Scientist: The target is a universal stress protein from Aquificota. Its site is a strand near the C-terminus, with neighbouring helices and loops.

Target: MELRRIVVCVDFSAITPKVLDWAGEEAKRFGAKVELVHVLEETMPRLAQEMLDLHTLYDKLKEVTVKKLDELKEEIEGKFGIEAETKILNGEPFDAILDYLEETKPDLVMVGAHGKKGVRRILLGSVSEKVARKSPVNVAIVKY

Starting 65-residue minibinder: SEEDENELTVWVMRDGEYEAIGIERGDVIIFFPVENINVDIDDEDDVLAFARDQSYLFGDEEEDQ

The two are predicted to dock like this:
Amino acid sequence: MELRRIVVCVDFSAITPKVLDWAGEEAKRFGAKVELVHVLEETMPRLAQEMLDLHTLYDKLKEVTVKKLDELKEEIEGKFGIEAETKILNGEPFDAILDYLEETKPDLVMVGAHGKKGVRRILLGSVSEKVARKSPVNVAIVKY
Amino acid sequence: SEEDENELTVWVMRDGEYEAIGIERGDVIIFFPVENINVDIDDEDDVLAFARDQSYLFGDEEEDQ
Repeated sequence: MELRRIVVCVDFSAITPKVLDWAGEEAKRFGAKVELVHVLEETMPRLAQEMLDLHTLYDKLKEVTVKKLDELKEEIEGKFGIEAETKILNGEPFDAILDYLEETKPDLVMVGAHGKKGVRRILLGSVSEKVARKSPVNVAIVKY
Repeated sequence: SEEDENELTVWVMRDGEYEAIGIERGDVIIFFPVENINVDIDDEDDVLAFARDQSYLFGDEEEDQ
């Protein structure tokens, strides 16, 4: 398999650093590009709409998210000597990720598993398992 | 390679019409949709041969001495 483009799904959870390390090592070994992808949900709680401009709150969330992704991008580029990019998707995480994989057709998508530390199984119903069951491309799941 | 450093676990996943081969070592599992590969998923030898050919994706096989 030729590994030129790797999409990494970032949810900023405790597993994120481990997923990024795996992606960085693979990208270094194969000369691949990495794209860090995060899904920003479109809907906000109605309380936020009543107390704050929903548009303003969403823009702040997006701004924080962009900064966090850029920090991770710079970290892995420096640590592994690789090229990385960032992308924010909007919508429901599972649907947005699958649509993006269909559109861009990377060689591999990497996702972190949800689960307790020390559990080596993929939990049913997680976004990572749903992606693995429906993905049009190869899926790497990184476990705790 | 000549070293048996790989502790690969091979999975066959079926969910309705979706089929994939899963290859696991350590804390990572990689799923390969059968639709995208030329493997007879019902042939254990074919599946195992495919899995062996993918072992390089999990890092160094073994450092040569």

Colleague: Every structure and outcome here is computed, not measured. The binder's fourth strand pairs with the backbone of target V139 and I141, flanked by salt bridges. Each round makes substitutions in the incumbent, the best binder so far.

Scientist: Binder V28 touches target W22 and V142, I30 touches target A140, and F31 target I122, A132 and I141. What happens with V28S/I30V/F31N?

Colleague: Binding probably deteriorates sharply, and no reliable pose emerges. Smaller or polar side chains likely strip the strand of hydrophobic packing.

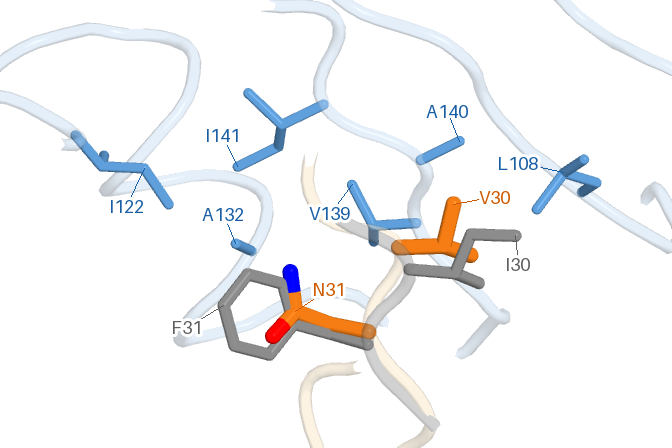
F31N/I30V on the earlier pose near target A132, A140 and I141, with old side chains gray, new ones orange and target residues blue. These views use one predicted model apiece and draw its polar contacts as dashes; the text follows the consensus of the predictions, so the two can differ.

Scientist: Binder F32 rests on target N138, and G59 grazes target R29. Is binding gained or reduced with F32L/G59Y?

Colleague: Reduced, in the prediction. The leucine keeps that contact, while the tyrosine reaches target W22 and E25 and makes a backbone hydrogen bond to target E26. These additions may not repay lost aromatic packing or glycine flexibility.

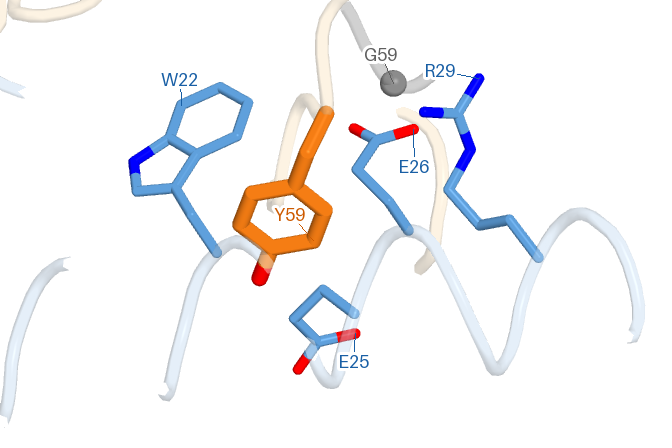
G59Y beside target W22, E25, E26 and R29.

Scientist: Binder G26 skims target K143, V28 touches target W22 and V142, and F58 brushes target W22 and R29. Does G26W/V28I/F58D leave binding intact?

Colleague: No, it impairs predicted binding. The tryptophan meets target W22, the isoleucine adds target A140, and the aspartate's backbone bonds to target R29. But binder Y56 loses its hydrogen bonds and L57 leaves target M1, suggesting an unsettled binder helix.

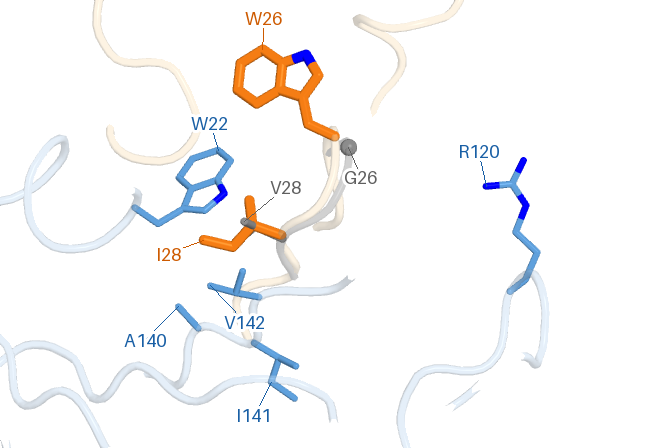
V28I/G26W near target W22, A140 and V142.

Scientist: Binder Q54 only grazes target M1. After Q54H, is binding more or less avid?

Colleague: More avid, the prediction suggests, so this becomes the incumbent. Histidine also just grazes target M1, and binder Y18 loses target K134, so the contacts don't explain the gain.

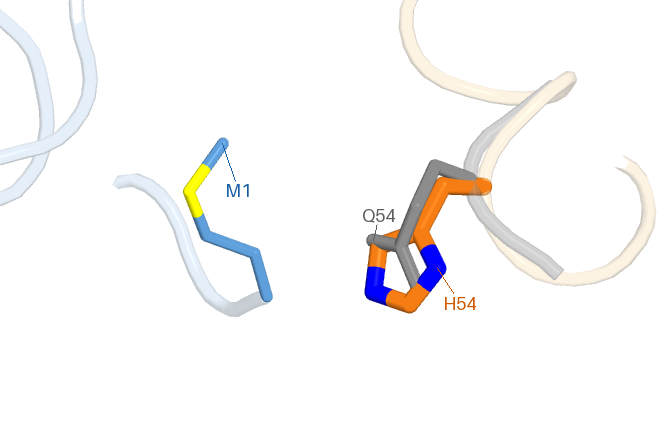
Q54H beside target M1.

Scientist: Binder E24 forms a salt bridge with target K143. Is E24I a gain, a loss or neutral?

Colleague: A large predicted loss, with no dependable pose. Isoleucine cannot pair with lysine's charge, so this lone substitution suggests the bridge matters.

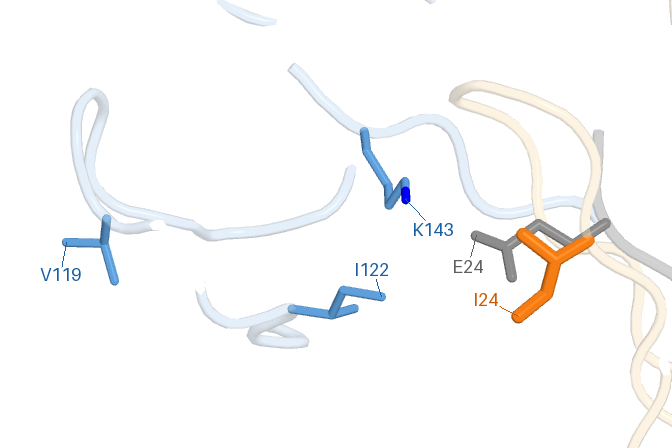
E24I near target V119, I122 and K143.

Scientist: Binder D4 has no steady contact, F31 touches target A132 and I141, and Y56 bonds to target M1 and R29 while touching target F30. Is D4H/F31Y/Y56R an upgrade?

Colleague: Yes, a predicted upgrade, and all three carry forward. Binder Y31 keeps the old contacts, R56 bonds to target R29's backbone and still touches target F30, and binder I29 gains target K143. Less negative charge might help this acidic binder, but no substitution can take sole credit.

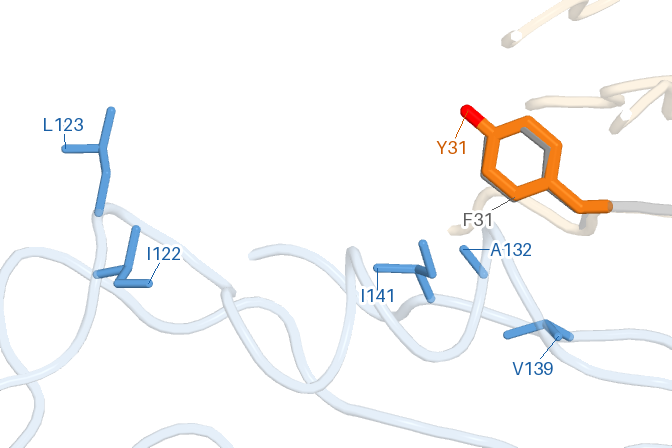
F31Y near target A132, V139 and I141.

Scientist: Binder G26 skims target K143, while D27 bonds to that lysine's backbone and salt-bridges target K18. What happens with G26L/D27V?

Colleague: Binding probably deteriorates greatly, and the pose becomes uncertain. Valine cannot make the bridge, and replacing glycine may strain the loop.

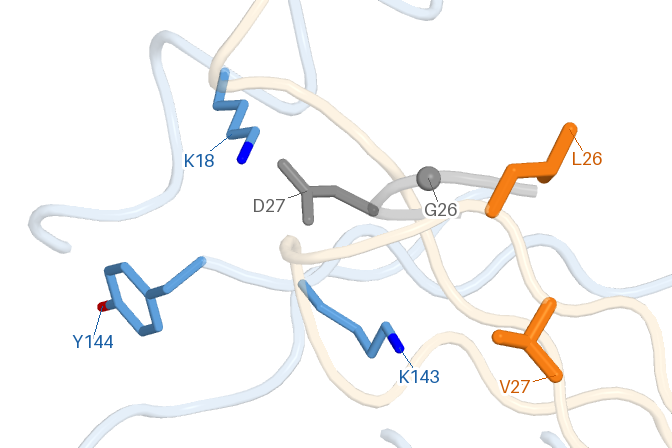
D27V/G26L on the earlier pose, near target K18, K143 and Y144.

Scientist: Binder Y31 lies against target A132 and I141, and N36 bonds to target P136's backbone. Is binding gained or reduced with Y31F/N36Q?

Colleague: Much reduced, as modelled. Both positions keep their contacts, though binder I29 loses target K143. That hardly explains so large a drop, and either the missing hydroxyl or the longer amide could contribute.

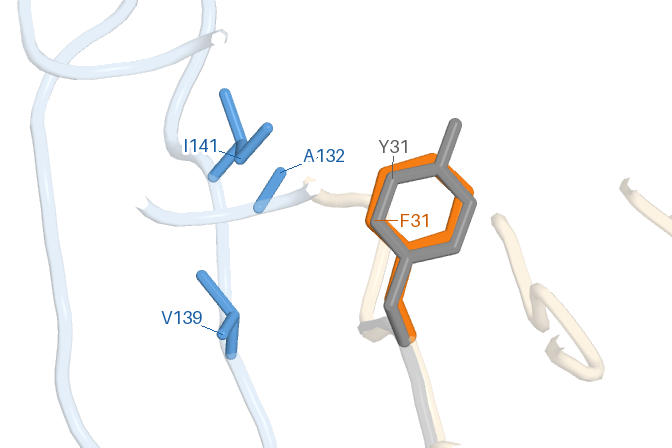
Y31F beside target A132, V139 and I141.

Scientist: Binder E2, G22 and E63 have no lasting target contacts. Does E2T/G22A/E63D leave binding intact?

Colleague: Yes, predicted binding is essentially untouched, presumably because the replacements don't engage the target either. The incumbent stays.

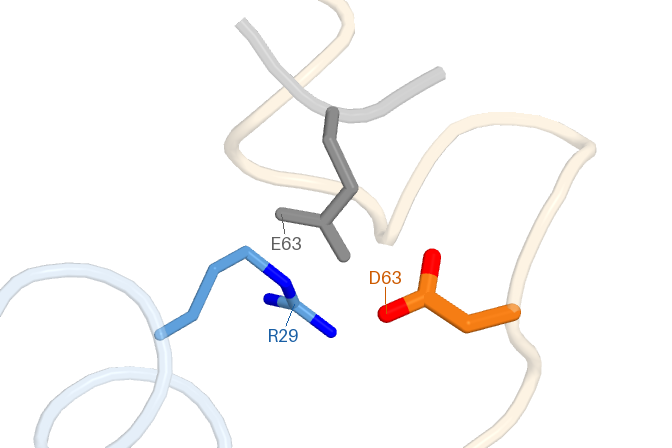
E63D near target R29, with the old binder laid onto the new pose.

Scientist: Binder Y18 engages target A132 and R133, D27 holds target K18 and K143, and L57 touches target M1 and F30. After Y18E/D27S/L57E, is binding more or less avid?

Colleague: Far less avid, by prediction, with no trustworthy pose. Giving up an aromatic ring, a salt bridge and hydrophobic packing probably weakens several parts of the site together.

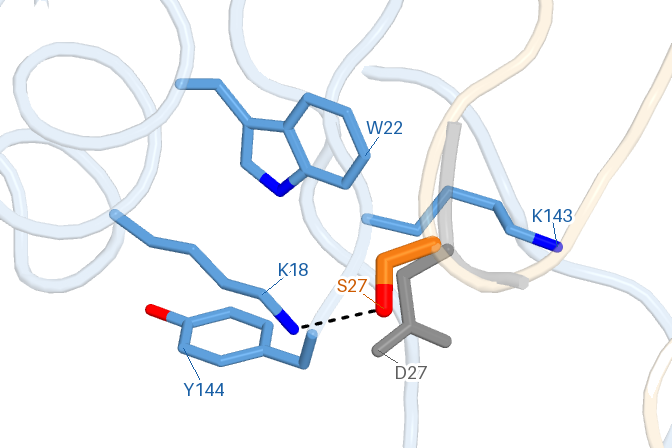
D27S near target K18, W22, K143 and Y144.

Scientist: Binder E24 pairs with target K143, and N36 with target P136's backbone. How would you label E24W/N36K: gain, loss or neutral?

Colleague: A heavy computed loss, without a settled pose. As with E24I, removing the acid is a plausible cause, though N36K may contribute.

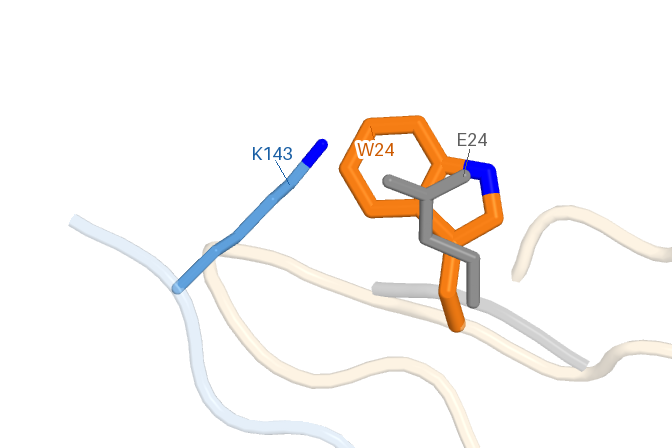
E24W beside target K143.

Scientist: Binder M13 brushes target A132, Y18 engages target A132 and R133, and I29 pairs with target I141 and touches target K143. Is M13E/Y18W/I29V an upgrade?

Colleague: No, it's a predicted sideways move, and isn't kept. The glutamate has no steady partner, the tryptophan covers target A132 and R133 without tyrosine's hydrogen bond, and the valine preserves isoleucine's contacts. Similar side chains apparently suffice at the latter two positions.

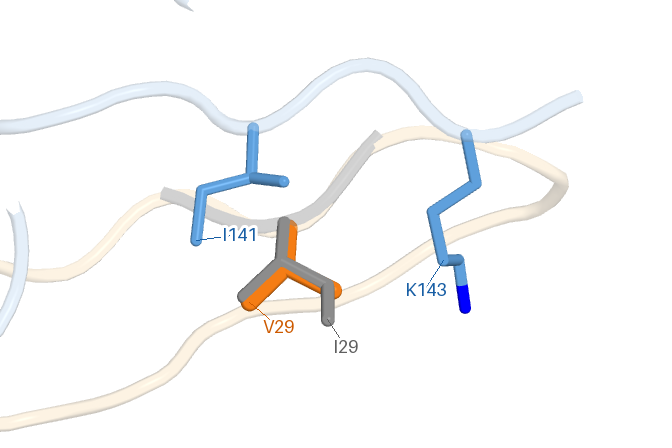
I29V beside target I141 and K143.

Scientist: Binder E61 sits in a loop without steady target contact. What happens with E61S?

Colleague: Predicted binding stays level, probably because serine finds no partner either. The incumbent remains.

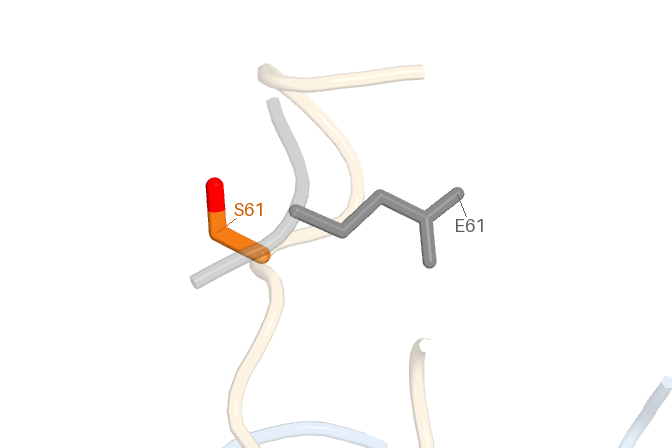
E61S, with no target residue close enough to draw.

Scientist: Binder D27 bridges to target K18, I30 touches target W22 and A140, and L57 target M1 and F30. Is binding gained or reduced with D27Q/I30W/L57N?

Colleague: Sharply reduced, in the prediction. The tryptophan adds target L108, but the glutamine keeps only the backbone bond to target K143, the asparagine disengages, and binder R56 loses its hydrogen bond. Extra bulk seemingly cannot replace the charge pair and helix packing.

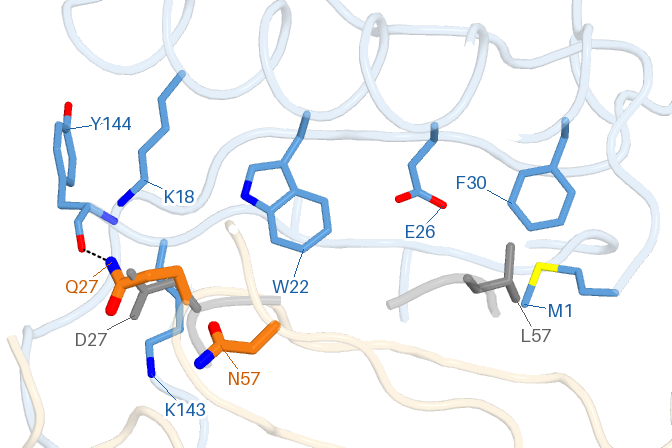
D27Q/L57N near target M1, K18, F30 and K143.

Scientist: Binder E3 and E5 lack steady contacts, while I29 pairs with target I141 and leans on target K143. Does E3Y/E5V/I29T leave binding intact?

Colleague: Yes, and predicted binding improves, giving a new incumbent. Threonine, well suited to strands, keeps the pairing and hydrogen-bonds to target K143. That may help, although the other two substitutions, still without contacts, also remove negative charge.

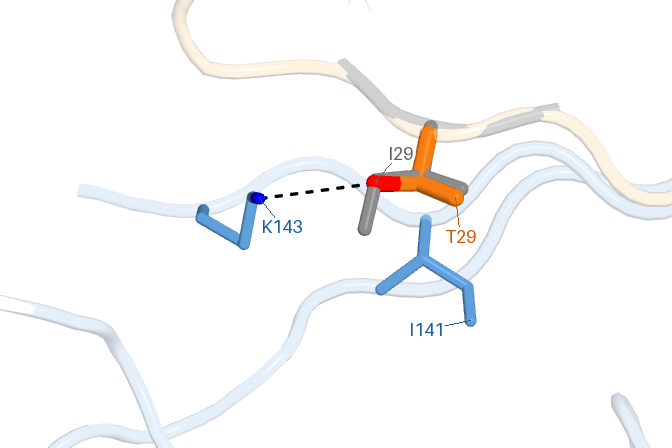
I29T beside target I141 and K143.

Scientist: Binder I30 rests on target A140, and F32 on target N138. After I30Q/F32L, is binding more or less avid?

Colleague: Much less avid, as computed. The leucine keeps its contact, but the glutamine only skims target V139 and A140, and binder R56 loses target R29. A polar amide probably suits this nonpolar patch poorly, though F32L, present in both this setback and an earlier one, may share the blame.

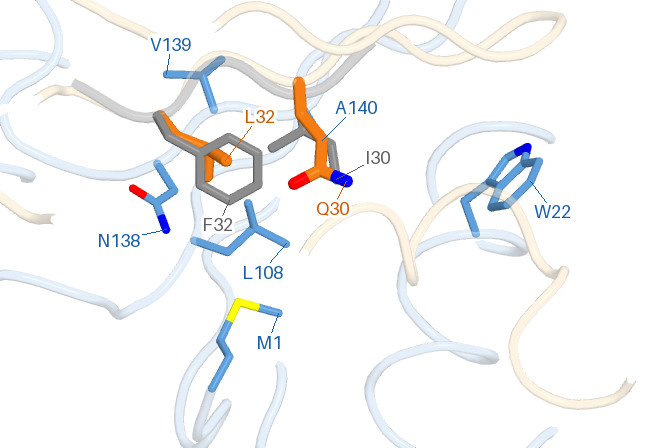
I30Q/F32L near target N138, V139 and A140.

Scientist: Binder V47, in the helix, and D60, in a loop, have no steady target contacts. Is V47L/D60L a gain, a loss or neutral?

Colleague: A predicted gain, and both are kept. Neither leucine engages the target, but binder Y18 gains contact with target K134 and a bond to target S135's backbone. The effect looks indirect, perhaps through helix stability or charge.

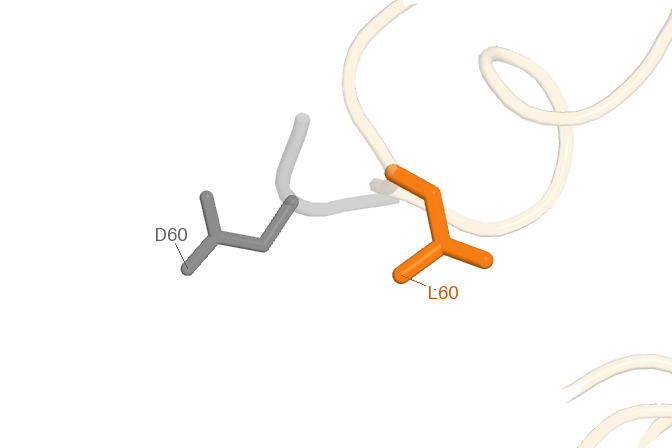
D60L, with the old binder laid onto the new pose and no target residue close enough to draw.

Scientist: Which design is best overall?

Colleague: The one carrying E3Y/D4H/E5V/I29T/F31Y/V47L/Q54H/Y56R/D60L. Its predicted binding is far better than the start's, and its interface is modelled with confidence.

Final binder: SEYHVNELTVWVMRDGEYEAIGIERGDVTIYFPVENINVDIDDEDDLLAFARDHSRLFGLEEEDQ

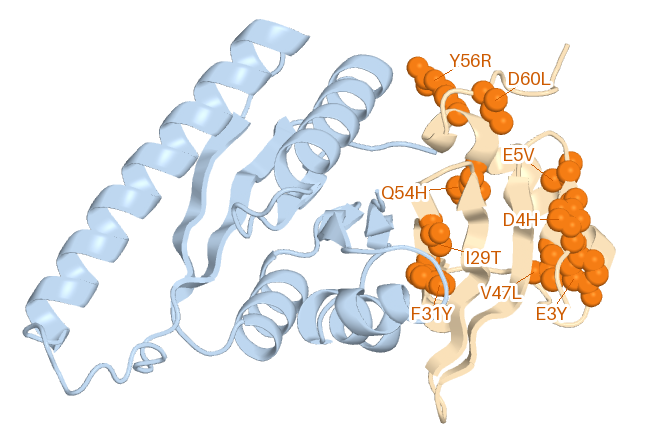
The final complex, with the target pale blue, the binder pale orange and side chains changed from the start as orange spheres.

Scientist: So what does this target want from a binder?

Colleague: The predictions favor a strand paired with target V139 and I141, with nonpolar binder V28 and I30 against target W22 and A140. They also favor aromatic Y31 and F32 and a beta-branched residue such as T29 on that strand, though this evidence comes from combined substitutions.

Around it, they favor binder acids E24 and D27 facing target K143 and K18, while binder D15 meets target R133. An aromatic at binder position 18 covers that arginine, and binder H54, R56 and L57 sit against target M1, R29 and F30.

They disfavor removing the lysine-facing acids or making the hydrophobic contacts polar, and added bulk doesn't reliably compensate. Shedding acids outside the interface accompanies several predicted gains, but E61S suggests it isn't always enough.